Client: The target is a TonB family protein. What is its binding site like?

Target sequence: MIAVLASAVLQVGASPADAGSAGAVQPTSESAREIPDPVWGPLVKPGNPLRFYPKAAMKRGVEGRAILRCIVEATGALRDCVVAQETPPGEGFGEAAIRMSVMFRVKPLTASGAPSEGGIVTLPIRFDLPK

Starting minibinder, 75 residues: QEELEELKKKYRKDFEKEFERAFKRALKEEGKPTAPVFPYLNDLGIIYKEIPVKSEEEAKEITEEFLEQFLESLE

The predicted pose of the binder on its target:
Amino acid sequence: MIAVLASAVLQVGASPADAGSAGAVQPTSESAREIPDPVWGPLVKPGNPLRFYPKAAMKRGVEGRAILRCIVEATGALRDCVVAQETPPGEGFGEAAIRMSVMFRVKPLTASGAPSEGGIVTLPIRFDLPK
Amino acid sequence: QEELEELKKKYRKDFEKEFERAFKRALKEEGKPTAPVFPYLNDLGIIYKEIPVKSEEEAKEITEEFLEQFLESLE
Repeated sequence: MIAVLASAVLQVGASPADAGSAGAVQPTSESAREIPDPVWGPLVKPGNPLRFYPKAAMKRGVEGRAILRCIVEATGALRDCVVAQETPPGEGFGEAAIRMSVMFRVKPLTASGAPSEGGIVTLPIRFDLPK
Repeated sequence: QEELEELKKKYRKDFEKEFERAFKRALKEEGKPTAPVFPYLNDLGIIYKEIPVKSEEEAKEITEEFLEQFLESLE
């Protein structure tokens, strides 16, 4: 028995009380269903990928990465994407990744067979330049 | 048609080159293997999605499966 006492069990994250809070809709990870194993379908409307690379970053030779969190629609399209991480900050990679996200589709079932619709997927996108 | 097959052959060659570079970069920078999925390859700029995986073999399988889906969509 681990005698981890009442010292702010909330560090463990309100584990007992928040389950079943129906009115508290949060765009954060805890209130929405995270999908750890999405199955990605064919790309839609591929085009010149350089149109998504932030121009100033490209001219300065800056490479980067953005991590998006998006909600899966019934069609498999992504909506309501937010930038969870942008590296380096201030170069426009987050916004570029959001624009690029329209090309991606998620299949109706996850790898474990659960429905994808309504879940949140994490989408890391990297921006590289040829050396 | 032959032109389409030559285009597919070019994409496969470009994919193999960029896969190795992207996979090595993810290991070095993120400390974990990822499968790079390229929405569109060209030699001027490289943008790709990363899918977490457990090994290089798994990364190659996923990336190639996605590449084959892309190549078929060109028809």

Consultant: The site centres on an exposed strand edge, target P124 to D128, which pairs with the binder's second strand through backbone hydrogen bonds. On one side lies a hydrophobic surface that includes target L43, L50, Y53, M100, F104 and F127. On the other are the target's charged E63, R65, R126 and D128. The structures are computed rather than measured, so every effect on binding is a prediction.

Client: Following P39L, how does the binder compare with the starting design?

Consultant: It is predicted to bind far better. In the binder's first strand, P39 rests against target M100 and M103, whereas leucine contacts L43, M100 and F104. The larger side chain probably fills this hydrophobic patch better, and losing proline may also suit the strand. This design becomes the incumbent, the one that further swaps build on.

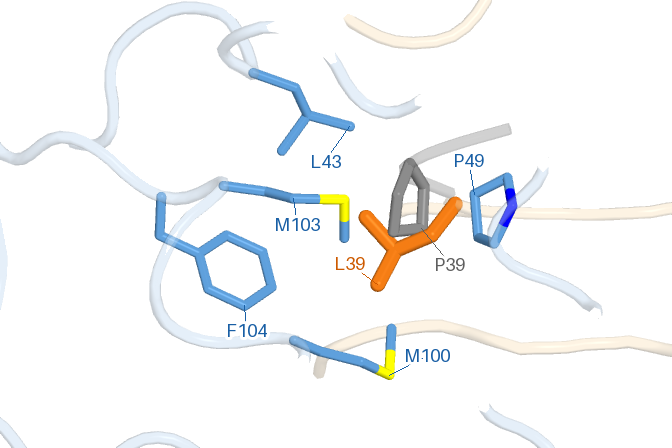
P39L near target L43, M100, M103 and F104, with the old side chain gray, the new one orange and target residues blue. In every panel, a dashed line is a polar contact in that particular model; only those that persist from model to model count as bonds in the text.

Client: Would I47V disrupt binding?

Consultant: No, predicted binding looks undisturbed. This second-strand position touches target Y53, M100 and F127 with either side chain, so the patch seems to tolerate one carbon fewer. With no clear gain, the incumbent keeps I47.

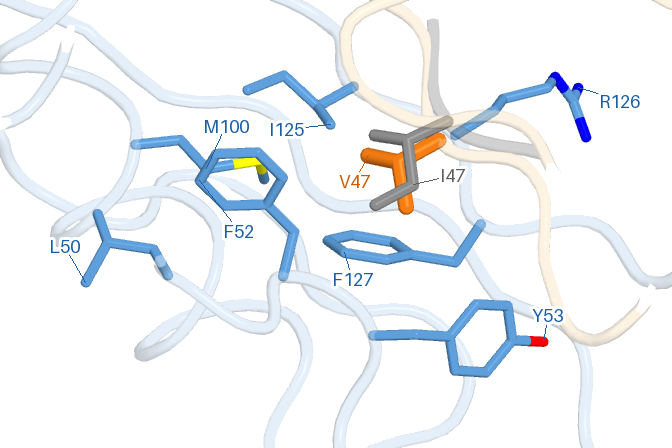
I47V beside target Y53, M100 and F127.

Client: Does I47Y leave the target bound more firmly than the incumbent does?

Consultant: No, far less firmly in the model. Tyrosine retains the contacts with target Y53, M100 and F127, adds F52, and hydrogen bonds to the backbone of F52 and Y53. However, binder L44 loses target L50, and binder E50 stops packing against target R126. The bulky, polar-tipped ring may fit only at a cost to its surroundings.

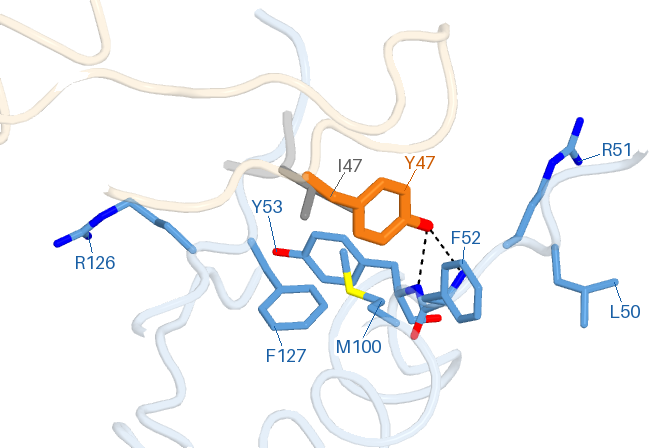
I47Y among target F52, Y53, M100 and F127.

Client: Rate L44F/E50G as positive, negative or null for affinity.

Consultant: Negative, most likely, with a large predicted loss. In the incumbent, loop residue L44 touches target L50, while second-strand E50 forms salt bridges with target R65 and R126 and a backbone hydrogen bond with P124. The variant has no reliable bound arrangement. Glycine removes the charge and could loosen the strand, but this design cannot separate the two swaps.

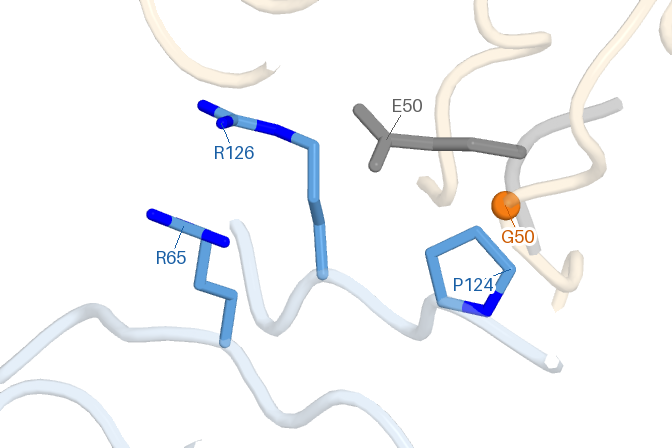
E50G with target R65, P124 and R126.

Client: Is binding enhanced by E50I alone?

Consultant: No, it is predicted to be greatly diminished, and the binder cannot be placed with confidence. Isoleucine suits strands but cannot pair with target R65 and R126, which suggests that a strand-friendly residue is not enough here.

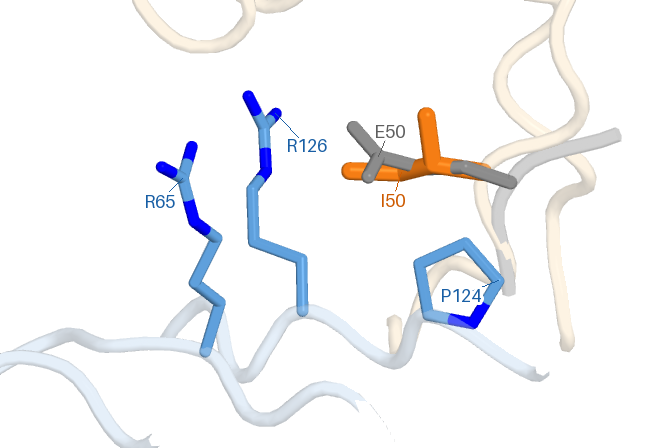
E50I near target R65, P124 and R126.

Client: How does R25V/Y40L compare with the incumbent?

Consultant: It is expected to bind far worse. R25, in the binder's first helix, lies against target R126 and forms a salt bridge with D128. Binder Y40, in the first strand, covers target N48, P49 and L50. Losing the salt bridge could matter, but with two swaps and no dependable complex, the cause stays open.

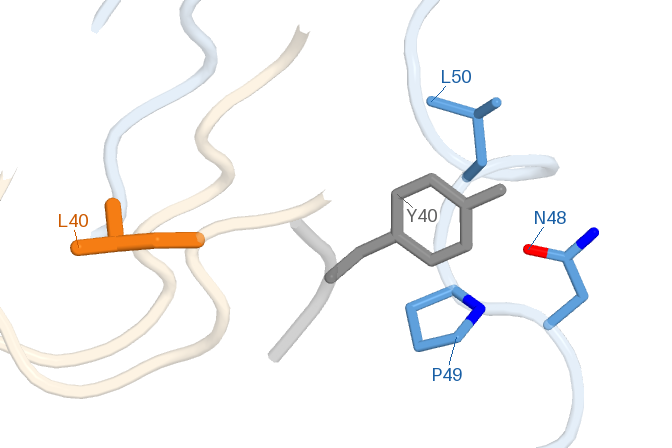
Y40L laid onto the earlier design's pose, beside target N48, P49 and L50.

Client: Would R21L disrupt binding?

Consultant: Yes, modelled binding is weaker. In the incumbent, this first-helix arginine touches target K131 despite their like charges, while leucine finds no lasting partner. A hydrophobic side chain probably suits this charged area poorly, with target E63 and D128 also nearby.

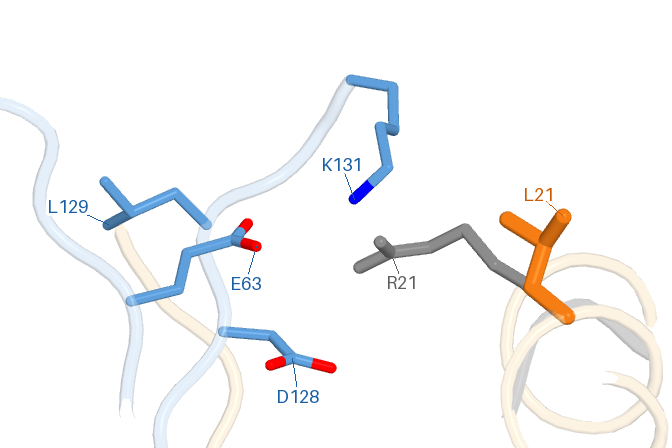
R21L with target E63, D128, L129 and K131.

Client: I'm curious whether E30Y/L44K holds the target more firmly.

Consultant: Yes, more firmly, by prediction. In the binder's first helix, position 30 trades a salt bridge with target R65 for a hydrogen bond. In the loop, leucine's packing against target L50 gives way to a lysine that only grazes L50, M58, L129 and P130. Binder Y48 also gains a hydrogen bond to target D128, while binder E50 loses its bridge to R65. These contacts don't clearly explain the gain, and neither swap can be credited alone. Both join P39L in the incumbent.

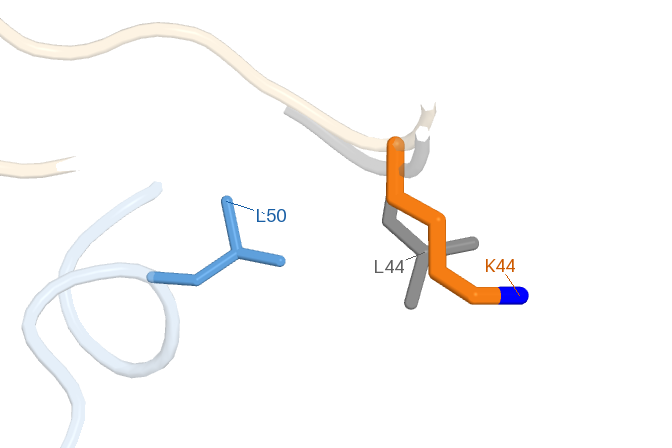
L44K beside target L50.

Client: Is Y48R positive, negative or null for affinity?

Consultant: Negative, the prediction says. This second-strand position keeps its backbone pairing and packing with target R126, and its hydrogen bond to target D128 becomes a salt bridge. But the new positive charge sits close to R126, and binder K49 loses contact with target W40. Repulsion may outweigh the added bridge, and Y48 stays.

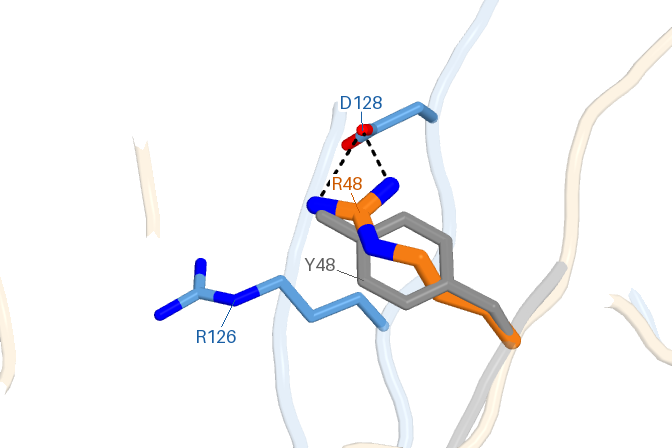
Y48R with target R126 and D128.

Client: Does E29V enhance binding?

Consultant: No, computed binding is essentially unaltered. First-helix E29 forms salt bridges with target R65 and R126, which valine scarcely reaches. Those bridges apparently add little overall, perhaps because water competes for the charges. The incumbent retains E29.

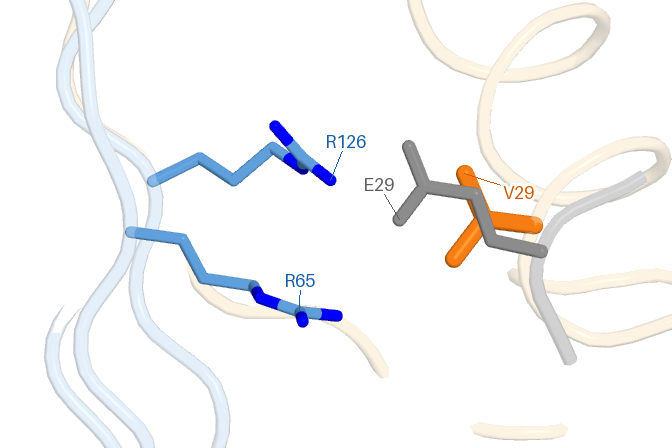
E29V near target R65 and R126.

Client: Following E50S, how does the binder compare with the incumbent?

Consultant: It is predicted to bind far worse. Serine preserves the backbone hydrogen bond to target P124, but gives up the packing against P124 and R126 and the salt bridge to R126. Binder Y48 also loses its hydrogen bond to target D128. Since the backbone bond survives, glutamate's reach and charge are probably what count.

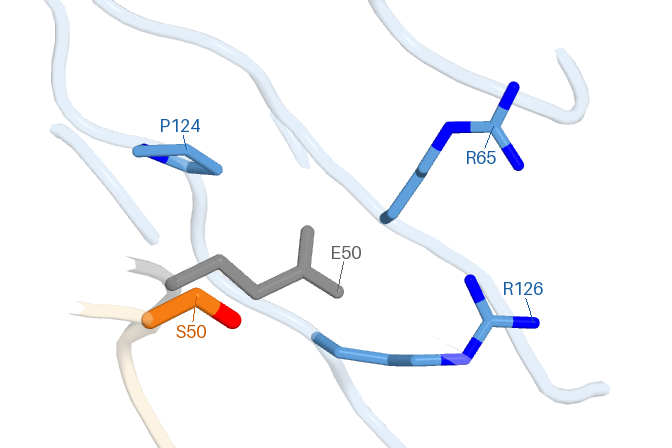
E50S beside target R65, P124 and R126.

Client: Would I47Y disrupt binding now that E30Y/L44K is in place?

Consultant: Yes, the model again shows severe disruption. Tyrosine keeps target Y53, M100 and F127, exchanges L50 for F52, and hydrogen bonds to the backbone of P49. Seeing this in both backgrounds suggests that the patch prefers a compact aliphatic side chain, even when a larger one finds a hydrogen bond.

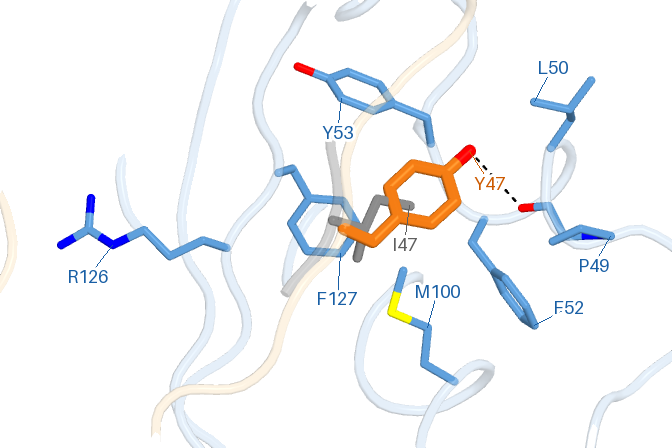
I47Y among target P49, F52, Y53, M100 and F127.

Client: Does Y40V leave the target more firmly bound?

Consultant: Yes, a firmer hold is predicted. Valine sits against target P49 and L50 as tyrosine does, and binder K49 loses its contact with target W40, so the contacts offer no clear reason. Possibly the beta-branched valine steadies the first strand while still covering this small hydrophobic spot. Y40V enters the incumbent.

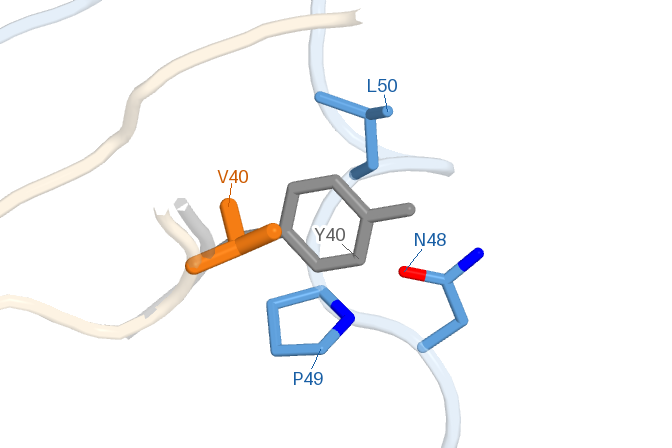
Y40V with target N48, P49 and L50.

Client: How would you rate I46P for affinity?

Consultant: Strongly negative, according to the model. Binder I46, in the second strand, makes a backbone hydrogen bond with target D128 and touches D128 and P130. With proline the binder docks differently, putting position 46 against target F104, L123 and I125 and pairing its backbone with R126. Proline lacks an amide hydrogen and restricts the backbone, which plausibly upsets the original strand pairing.

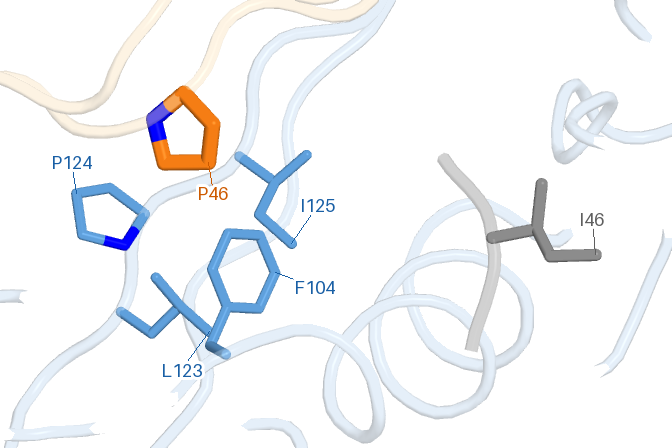
I46P with the old binder laid onto the new pose, near target F104, L123, P124 and I125.

Client: Is binding enhanced by G45F?

Consultant: No, expected binding is sharply diminished. G45 begins the binder's second strand and only brushes target L50, D128, L129 and P130. With phenylalanine, no trustworthy complex emerges. The ring may lack room, or the backbone may need a shape that glycine adopts more easily.

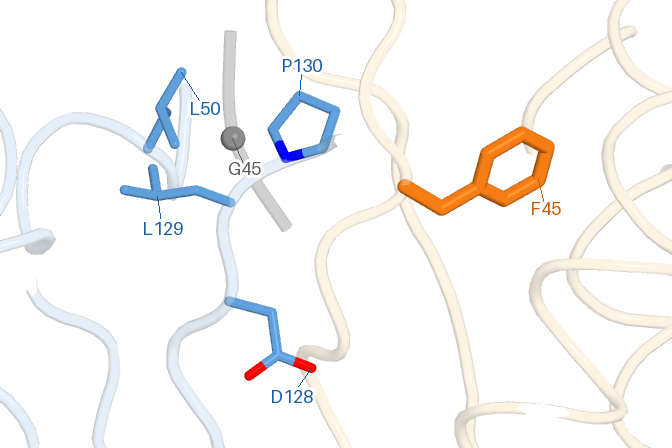
G45F laid onto the earlier design's pose, beside target L50, D128, L129 and P130.

Client: How does E50I compare when made in the present incumbent?

Consultant: Again, it is predicted to bind far worse, with no convincing placement. Here binder E50 already lacks its bridge to target R65, but still packs against P124 and R126 and pairs its charge with R126. That points to R126 as the more important charged partner.

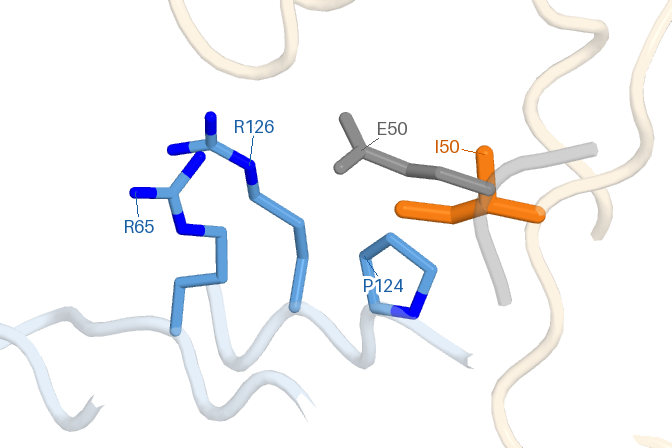
E50I laid onto the earlier design's pose, near target R65, P124 and R126.

Client: Which design is best overall?

Consultant: The one carrying E30Y/P39L/Y40V/L44K. It has a confidently modelled interface and is predicted to bind far better than the start.

Final sequence: QEELEELKKKYRKDFEKEFERAFKRALKEYGKPTAPVFLVLNDKGIIYKEIPVKSEEEAKEITEEFLEQFLESLE

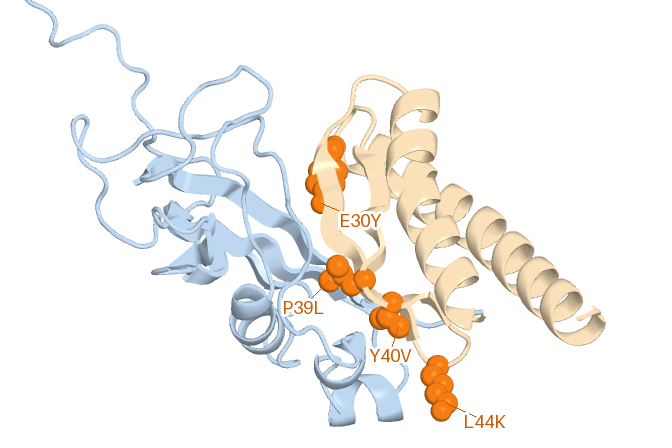
The whole final complex, with the target pale blue, the binder pale orange and the E30Y/P39L/Y40V/L44K side chains as orange spheres.

Client: What does this target want from a binder?

Consultant: The predictions favor a strand in which binder I46, Y48 and E50 pair with the backbone of target D128, R126 and P124. Toward the hydrophobic surface, they favor leucine at binder position 39, valine at 40, and isoleucine or valine at 47. Toward the charged side, they favor glutamate at 50 against target R126, tyrosine at 48, and arginine at 21, which bridges to target E63 and D128 in the final model. Binder Y30 and K44 are supported only as a pair, and position 29 tolerates valine.

They argue against proline at binder position 46, phenylalanine in place of G45, tyrosine at 47, a positive charge at 48 beside target R126, and a short or hydrophobic replacement for E50.